# Antibody variants against a stress-response A/B barrel protein

The target was a stress-response A/B barrel domain-containing protein from Bacillales.

Target sequence: MKPTEATRHMRYEHMVFFKWKQNITRENESELVKELLCFKELIPGILDISAGHNITEEIDKIQGYTLGLRITFENQQALKGYAVHPVHQSFKEKIKGKYDNVLVMDYPIQN

Starting antibody Fv, numbered sequentially along each chain: VH: QVQLVQSGAEVKKPGASVKVSCKAFGYISPTSPIHWVRQAPGQGLEWVGWILFDIGKPNYAQKFQGRVTMTRDTSISTAYMELSRLRSDDTAVYYCARLLRREGSRFIWGQGTMVTVSS VL: DIQMTQSPSSVSASVGDRVTIACRASESVYSYLNWYQQRPGKAPQLLIYAADNLQSGVPSRFSGSGSGTDFTLTINSLQPEDFATYYCQQAFFDFATFGGGTKLEIK

A model of the two together, with the target as the first chain:
């Protein structure tokens, strides 16, 4: 199936929120942020990336999620390639067993 | 416009080392890797490795592990590739190339540096 | 590791001919495949990036197609300046892998 010209260039947002086990420190999270930010230079198709600590004053809404990641992909092929990319997979292996949950949202960017 | 300018040709004897420089002119993200690629006479292109310019972390092709060292000097926007224990089959043109982040993954190439290894 | 196989290794053609060059990756590189032209004594020059996007300044007689593992460079109506060596290069991984090259010669 071929993508249409419009969908071929549709951008995608990939958002990830991490709920760590108790043994992950703020210092550990800061190092993870540095590694995540390098993805832009090592994985093709990333238009923009941001990652950081949850600093919300809405304390009752944190639900244990202390680190956020947002990646804007240039098209669907970039999102698909990212899912299996060795740099991304290496990061996933590094954090294996260190989190209670991870929330993921992928959506196309309209307009 | 981004431009990469490399140091001049080198003639070396077997067993020596060579250090090639690659200076970037114009704006390039300091986090973009600088790649090194070589081409022996009459042969194809061979990837040597890259270095992340701002943190200085290199990644080398397995073939060159143990003989190649990549460094950079951020104050003069220059990357370096040093190849040691040279052999005659290291004779090649050595190119640096920098990743341009806009519009996909594509490279801007330096002009090349001829390294000749002969007795 | 990933292997990039180009075919044919050389081709003889005349000005005005249409030539196709194939590149096969040993595993998917999605659309992240570049094509370069190299004239004798010169650095490689980018022709096509991301499989089918023409680099600025490259004549429209050049085109690319493909995705996944199978890619094609097509040159319509060859000109004298097109006789050169052509390389494919995967740009999906954090390292580069080049095909062995295709030398295009005047018949």
């Amino acid at each position: 199936m071929k993508p249409t010209e419009a969908t071929r260039h549709m951008r995608y947002e990939h958002m990830v929120f991490f709920k760590w086990k108790q043994n992950i420190t703020r210092e550990n999270e800061s190092e993870l942020v540095k590694e995540l930010l390098c993805f832009k230079e090592l994985i093709p198709g990333i238009l923009d990336i941001s990652a950081g600590h949850n600093i919300t004053e809405e304390i009752d809404k944190i639900q244990g999620y202390t680190l956020g990641l947002r990646i804007t992909f240039e098209n669907q092929q970039a999102l698909k390639g990212y899912a299996v990319h060795p740099v991304h997979q290496s990061f996933k292996e590094k954090i294996k067993g260190k989190y209670d949950n991870v929330l993921v949202m992928d959506y196309p960017i309209q307009n | 416009q981004v431009q990469l300018v490399q140091s001049g040709a080198e003639v070396k004897k077997p067993g020596a080392s060579v250090k090639v420089s690659c200076k970037a002119f114009g704006y390039i993200s300091p986090t973009s890797p600088i790649h090194w690629v070589r081409q022996a006479p009459g042969q194809g292109l061979e990837w040597v490795g890259w270095i992340l310019f701002d943190i200085g972390k290199p990644n080398y092709a397995q073939k060159f592990q143990g003989r190649v060292t990549m460094t950079r000097d951020t104050s003069i926007s220059t990357a370096y590739m040093e190849l040691s224990r040279l052999r005659s089959d290291d004779t090649a043109v050595y190119y640096c190339a920098r990743l341009l982040r806009r519009e996909g993954s594509r490279f801007i190439w330096g002009q090349g540096t001829m390294v000749t290894v002969s007795s | 590791d990933i292997q990039m196989t180009q075919s044919p290794s050389s081709v003889s053609a005349s000005v005005g001919d249409r030539v196709t060059i194939a590149c096969r990756a040993s595993e998917s590189v999605y659309s992240y495949l570049n094509w370069y032209q190299q004239r004798p004594g010169k650095a490689p020059q980018l022709l096509i990036y991301a499989a089918d996007n023409l680099q600025s300044g490259v004549p429209s007689r050049f085109s690319g197609s493909g995705s996944g593992t199978d890619f094609t460079l097509t040159i319509n109506s060859l000109q004298p300046e097109d006789f050169a060596t052509y390389y494919c290069q995967q740009a999906f991984f954090d390292f580069a892998t080049f095909g062995g090259g295709t030398k295009l010669e005047i018949k």

Every structure and binding outcome here was computed rather than measured.

## Design 1: light-chain Y30R

Light-chain Y30, in CDR-L1, lay against the target's helical residues Q77, K80, G81 and V84. By the model's reckoning, the Y30R variant was about as good a binder as the start, which remained the reference.

Arginine kept target K80 and G81 but let go of Q77 and V84, while heavy-chain R102 came near the like-charged target K40. Arginine's flat guanidinium group may have partly replaced the ring.

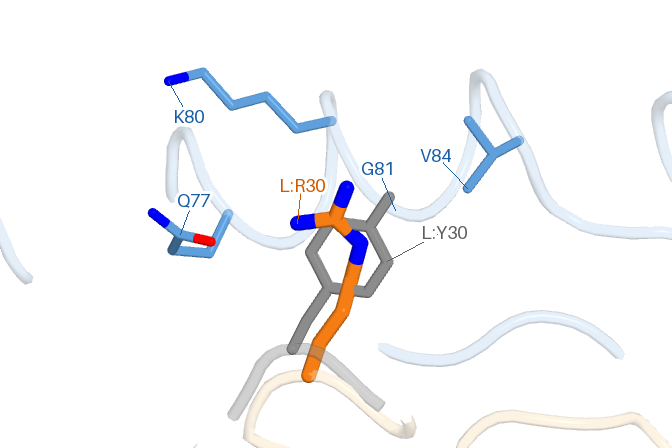
Light-chain Y30R beside target Q77, K80, G81 and V84, with the old side chain gray, the new one orange and target residues blue. Only one of the repeated predictions is pictured each time, with dashes for its possible hydrogen bonds; some don't hold up in repeat predictions, and the text doesn't count them.

## Design 2: light-chain S31T + Y32G

Further along CDR-L1, S31 grazed target Q77 and Y32 rested on target P44. The predicted call on S31T + Y32G was far worse binding.

The model could not place this variant reliably. Aromatic rings stack well on proline and glycine has no side chain to offer, so Y32G was the natural suspect, although the pairing left the blame unassigned.

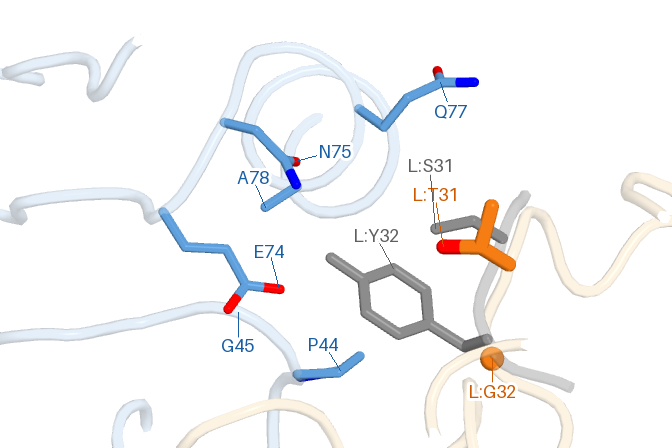
Light-chain S31T + Y32G with target P44, G45, E74, N75, Q77 and A78.

## Design 3: light-chain Y32I + D52T

This pair replaced light-chain Y32, the ring on target P44, and D52 in CDR-L2, which formed a salt bridge with target R8. Given Y32I + D52T, the antibody was expected to bind far worse than the reference.

No dependable pose emerged. Isoleucine is hydrophobic but lacks a flat face, so shape may have mattered, though the salt-bridging charge was removed at the same time.

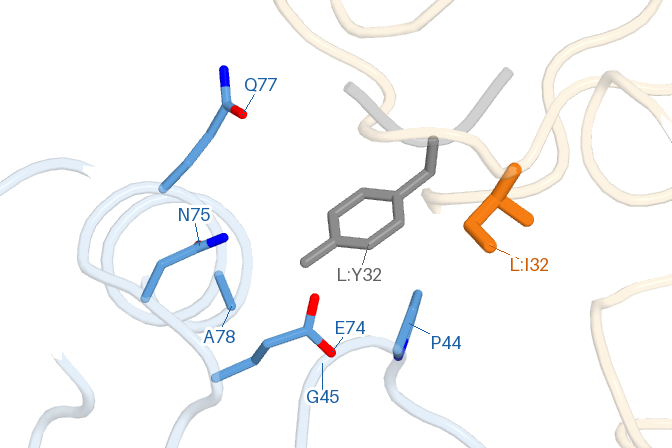
Light-chain Y32I with target P44, G45, E74, N75, Q77 and A78.

## Design 4: heavy-chain R101E + light-chain Y32T

Heavy-chain R101, in CDR-H3, leaned on target K40 and E41, while light-chain Y32 covered target P44. The R101E + Y32T variant was one to drop, with far weaker predicted binding.

Its placement was uncertain. Glutamate could have been repelled by target E41, and threonine was probably too small to cover the proline. Either or both could have been responsible.

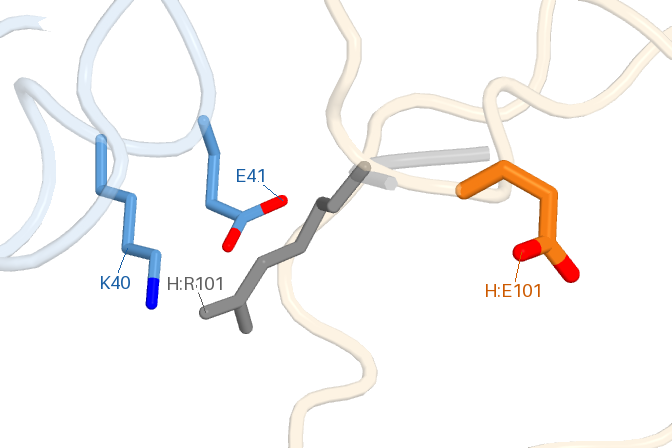
Heavy-chain R101E, laid onto the reference pose, near target K40 and E41.

## Design 5: heavy-chain S32N

Heavy-chain S32, in CDR-H1, only brushed target E41. Introducing S32N brought no real shift in predicted binding, and the reference stayed.

The longer asparagine formed a hydrogen bond with target E41. That bond may simply have replaced ones both groups could make with water, leaving little net gain.

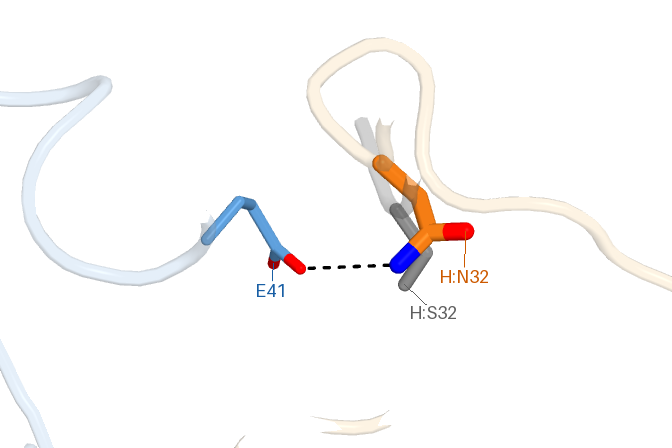
Heavy-chain S32N beside target E41.

## Design 6: light-chain F92S

Light-chain F92, in CDR-L3, sat against target G81 and H85 and made a backbone hydrogen bond to H85. Modelled binding with F92S worsened sharply.

The model found no convincing arrangement for the complex. A glycine in a helix, like target G81, leaves a shallow patch that a ring can cover. Serine could in principle keep the backbone bond, but probably left that patch bare.

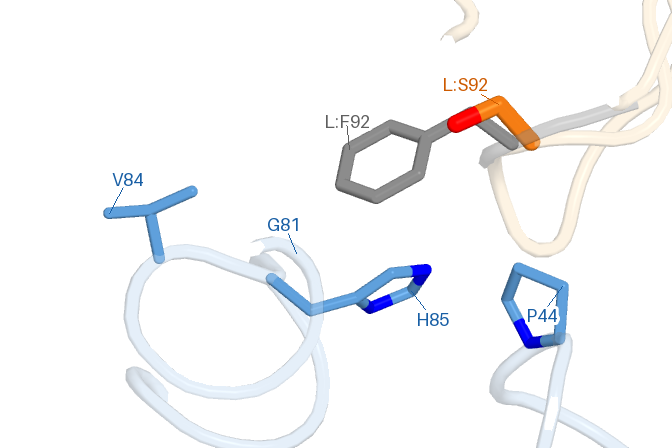
Light-chain F92S with target P44, G81, V84 and H85.

## Design 7: light-chain D52S

Here light-chain D52, the salt-bridge partner of target R8, changed alone. The model rated the D52S variant roughly level with the reference, and it was not carried forward.

Serine made no lasting target contact, so the bridge appeared dispensable. That pointed toward Y32I as the costly half of design 3, although threonine at light-chain position 52 was not tested alone.

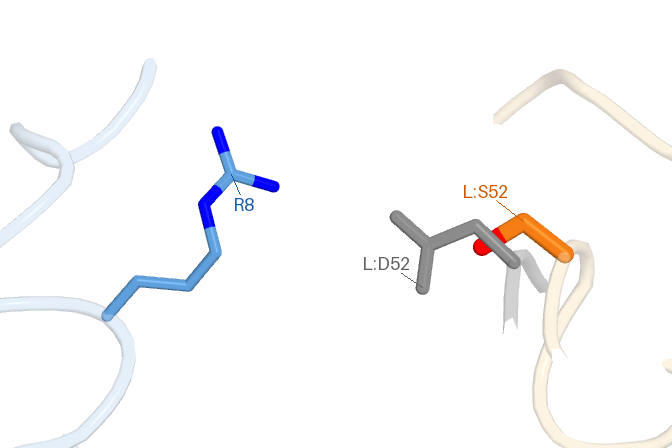
Light-chain D52S with target R8.

## Design 8: light-chain F92W

This substitution enlarged the light-chain ring that met target G81 and H85. For F92W, the computed call was worse binding.

The loss was smaller than with serine, but again there was no trustworthy pose. Together the results suggested a site sized for phenylalanine, with serine offering too little and tryptophan too much.

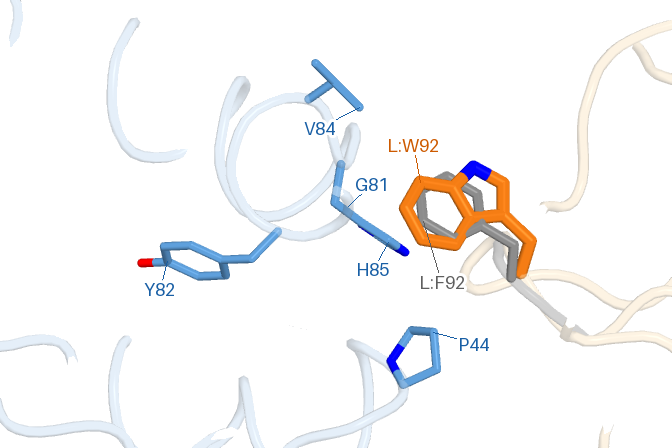
Light-chain F92W with target P44, G81, Y82, V84 and H85.

## Design 9: heavy-chain S32D + light-chain Y30H

Heavy-chain S32 lay at the edge of target E41, and light-chain Y30 spanned the target helix from Q77 to V84. With S32D + Y30H, the antibody was predicted to bind far less well.

The pose was unresolved. Aspartate may have been repelled by target E41 where neutral asparagine had been tolerated, and histidine may have covered less of the helix than tyrosine. The two effects could not be separated.

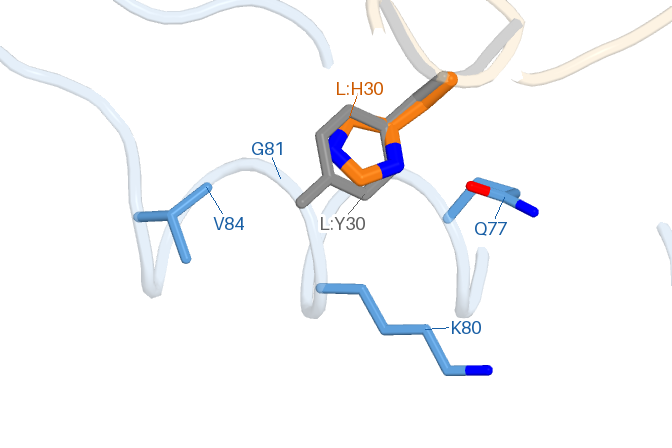
Light-chain Y30H, laid onto the reference pose, with target Q77, K80, G81 and V84.

## Design 10: light-chain Y30K

Lysine took the place of light-chain Y30, whose ring touched target Q77, K80, G81 and V84. The Y30K variant was a discard, predicted to bind worse than the reference.

No reliable contacts could be read. Since arginine had been tolerated, positive charge alone was an unlikely cause. More plausibly, lysine lacked the flat surface that tyrosine and arginine could both lay against the helix.

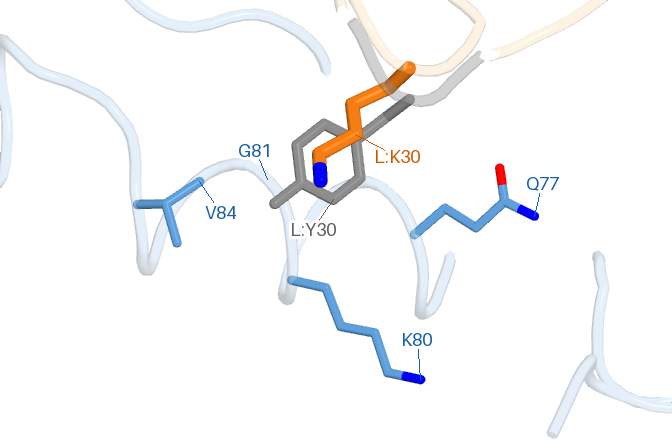
Light-chain Y30K with target Q77, K80, G81 and V84.

## Design 11: light-chain Y30E

The same light-chain tyrosine, next to target K80 and G81, became glutamate. Introducing Y30E produced a steep decline in computed binding.

The model did not settle on a pose. Any attraction to target K80 apparently failed to make up for the ring, consistent with a position that depended more on broad packing than on charge pairing.

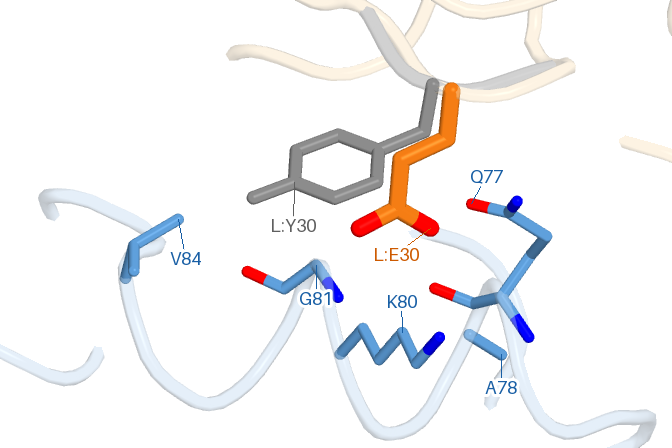
Light-chain Y30E, laid onto the reference pose, with target Q77, A78, K80, G81 and V84.

## Design 12: light-chain A91V

Light-chain A91, in CDR-L3, made only glancing contact with target P44. Predicted binding with A91V held, and the start remained the reference.

Despite its extra bulk, valine found no consistent contact with the target. The added methyl groups seemed neither to help nor to get in the way.

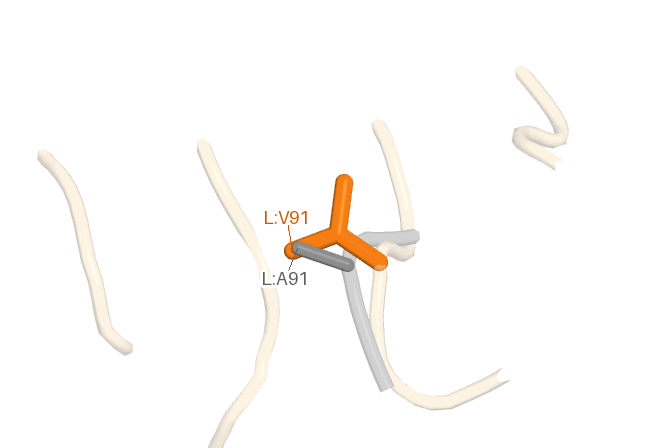
Light-chain A91V, with no target residue close enough to be drawn.

## Design 13: heavy-chain P33A

Heavy-chain P33, in CDR-H1, scarcely reached target E41. By the model's estimate, the P33A variant was a stronger binder, and it became the reference.

Alanine touched target E41 just as lightly, and the gains appeared elsewhere. Heavy-chain E103 made a backbone hydrogen bond to target E74, light-chain S31 made one to target Q77, and light-chain Y32 settled against that same glutamine. Removing proline's rigid ring may have let the antibody seat itself differently.

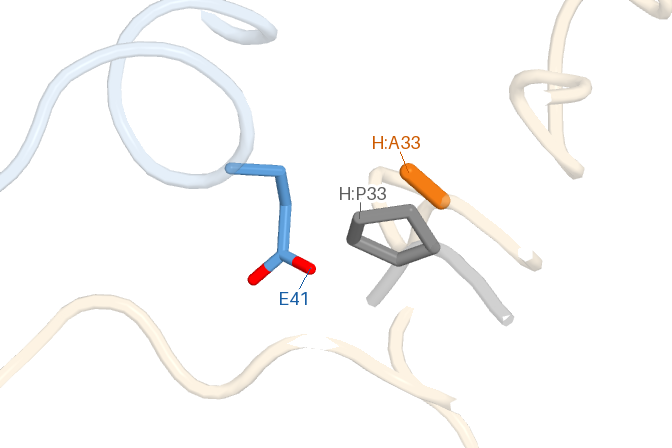
Heavy-chain P33A beside target E41.

## Design 14: heavy-chain D54L + light-chain S31D

Heavy-chain D54, in CDR-H2, had no stable target contact, while light-chain S31 hydrogen-bonded to target Q77 through both backbone and side chain. The D54L + S31D variant was a keeper, with better predicted binding, and both substitutions joined P33A in the reference.

Leucine nestled against target K34 and C38, and neighbouring heavy-chain I55 also reached K34. Cysteine and the hydrocarbon stem of lysine make reasonable partners for such nonpolar side chains. Light-chain D31 kept the backbone bond and rested against target Q77. This design alone could not divide the credit.

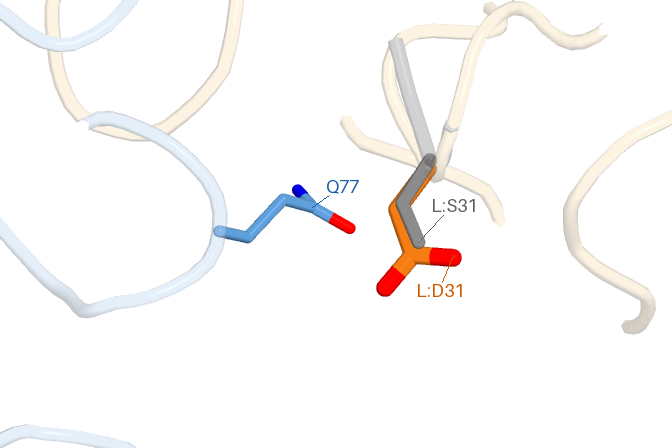
Light-chain S31D beside target Q77.

## Design 15: heavy-chain L99P

Heavy-chain L99, in CDR-H3, just skimmed target E41. Given L99P, the antibody was expected to bind better, and this variant became the reference.

Proline's contact was equally faint, and heavy-chain R98 lost a salt bridge to target E41, so the contacts did not explain the gain. Proline may have steadied the loop in a useful shape.

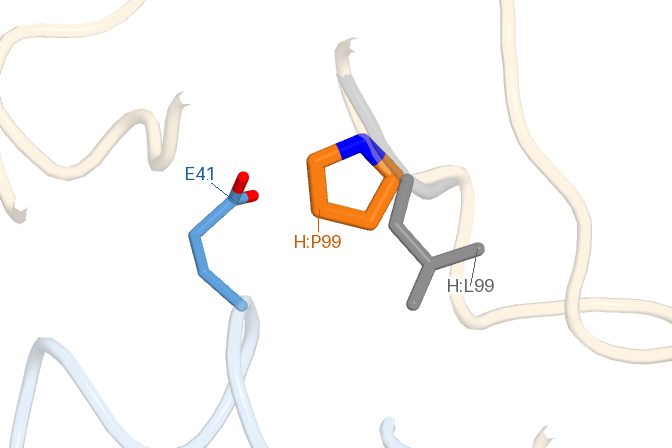
Heavy-chain L99P beside target E41.

## Design 16: heavy-chain R102W

Heavy-chain R102, also in CDR-H3, lay on the target's strand residue L47. The R102W variant offered no gain and no loss in predicted binding, so arginine stayed.

Tryptophan kept target L47 and added K40 and E41, while light-chain D52 regained its salt bridge to target R8. The wider footprint brought no evident benefit, perhaps because burying charged target residues offset the extra packing.

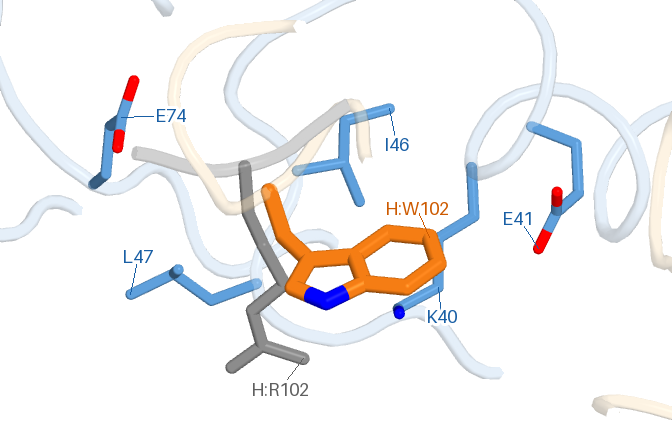
Heavy-chain R102W with target K40, E41, I46, L47 and E74.

## Design 17: light-chain D31S

Light-chain D31, which rested against target Q77 and made a backbone hydrogen bond to it, went back to serine. Computed binding with D31S worsened greatly, and the reference kept aspartate.

Serine retained the backbone bond and added a side-chain hydrogen bond to target Q77. Across the interface, however, heavy-chain L54 lost target C38 and heavy-chain I55 lost target K34. The aspartate therefore mattered in this background, possibly by favoring an orientation that kept CDR-H2 against the target.

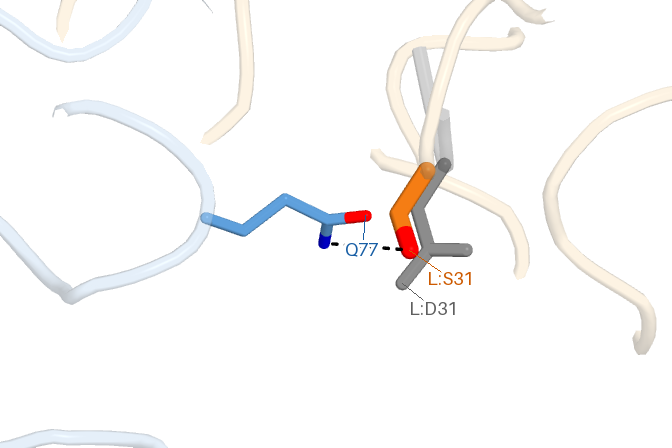
Light-chain D31S beside target Q77.

## Design 18: heavy-chain L54V + light-chain Y32F

Heavy-chain L54 touched target K34 and C38, and light-chain Y32 touched target P44 and Q77. Introducing L54V + Y32F gave a large decline in predicted binding, and neither was kept.

Valine made no steady contact, and heavy-chain I55 slipped off target K34. Phenylalanine kept target P44 but exchanged Q77 for G45 and A78. Heavy-chain R101 traded target I43 for K40, light-chain Y30 traded target Q77 for K80, and light-chain D52 paired with target R8. Valine's shorter reach, the missing tyrosine hydroxyl or both may have shifted the interface.

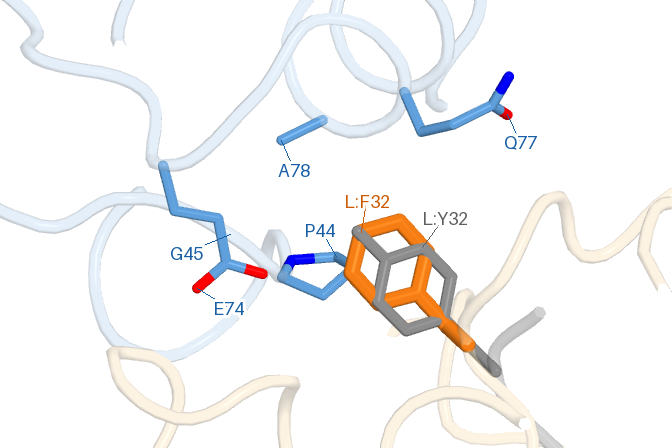
Light-chain Y32F with target P44, G45, E74, Q77 and A78.

## The best design and what the target wants

Design 15 ranked highest, carrying heavy-chain P33A + D54L + L99P and light-chain S31D. It was predicted to bind far better than the start, with a confidently modelled interface.

Final sequence: VH: QVQLVQSGAEVKKPGASVKVSCKAFGYISPTSAIHWVRQAPGQGLEWVGWILFLIGKPNYAQKFQGRVTMTRDTSISTAYMELSRLRSDDTAVYYCARPLRREGSRFIWGQGTMVTVSS VL: DIQMTQSPSSVSASVGDRVTIACRASESVYDYLNWYQQRPGKAPQLLIYAADNLQSGVPSRFSGSGSGTDFTLTINSLQPEDFATYYCQQAFFDFATFGGGTKLEIK

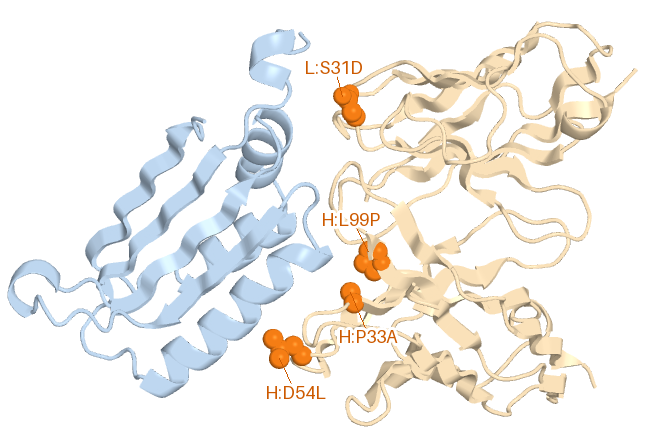
The whole final complex, with the target pale blue, the binder pale orange and side chains that differ from the start as orange spheres.

On the light chain, the predictions favor flat side chains against target P44 and the stretch from Q77 to H85. That means phenylalanine at 92, tyrosine at 30 (where arginine is tolerated) and probably tyrosine at 32, which was only ever changed in pairs. They also prefer aspartate to serine at 31, beside target Q77.

On the heavy chain, they favor a nonpolar CDR-H2 face, with W50, L52, L54 and I55 along target K34, C38 and L42, though the separate contributions were not tested. Alanine at 33 and proline at 99 appear to help through loop shape. In the best model, heavy-chain R101 lay along target E41, I43 and P44 and hydrogen-bonded to the backbone of E41 and G45, so it looks worth keeping.

The predictions argue against lysine or glutamate at light-chain 30, serine or tryptophan at light-chain 92 and, less certainly, new acidic residues near target E41. They give little reward for the salt bridge to target R8 or an extra hydrogen bond to target E41. What they favor most is well-fitted packing that keeps both chains seated on the target at once.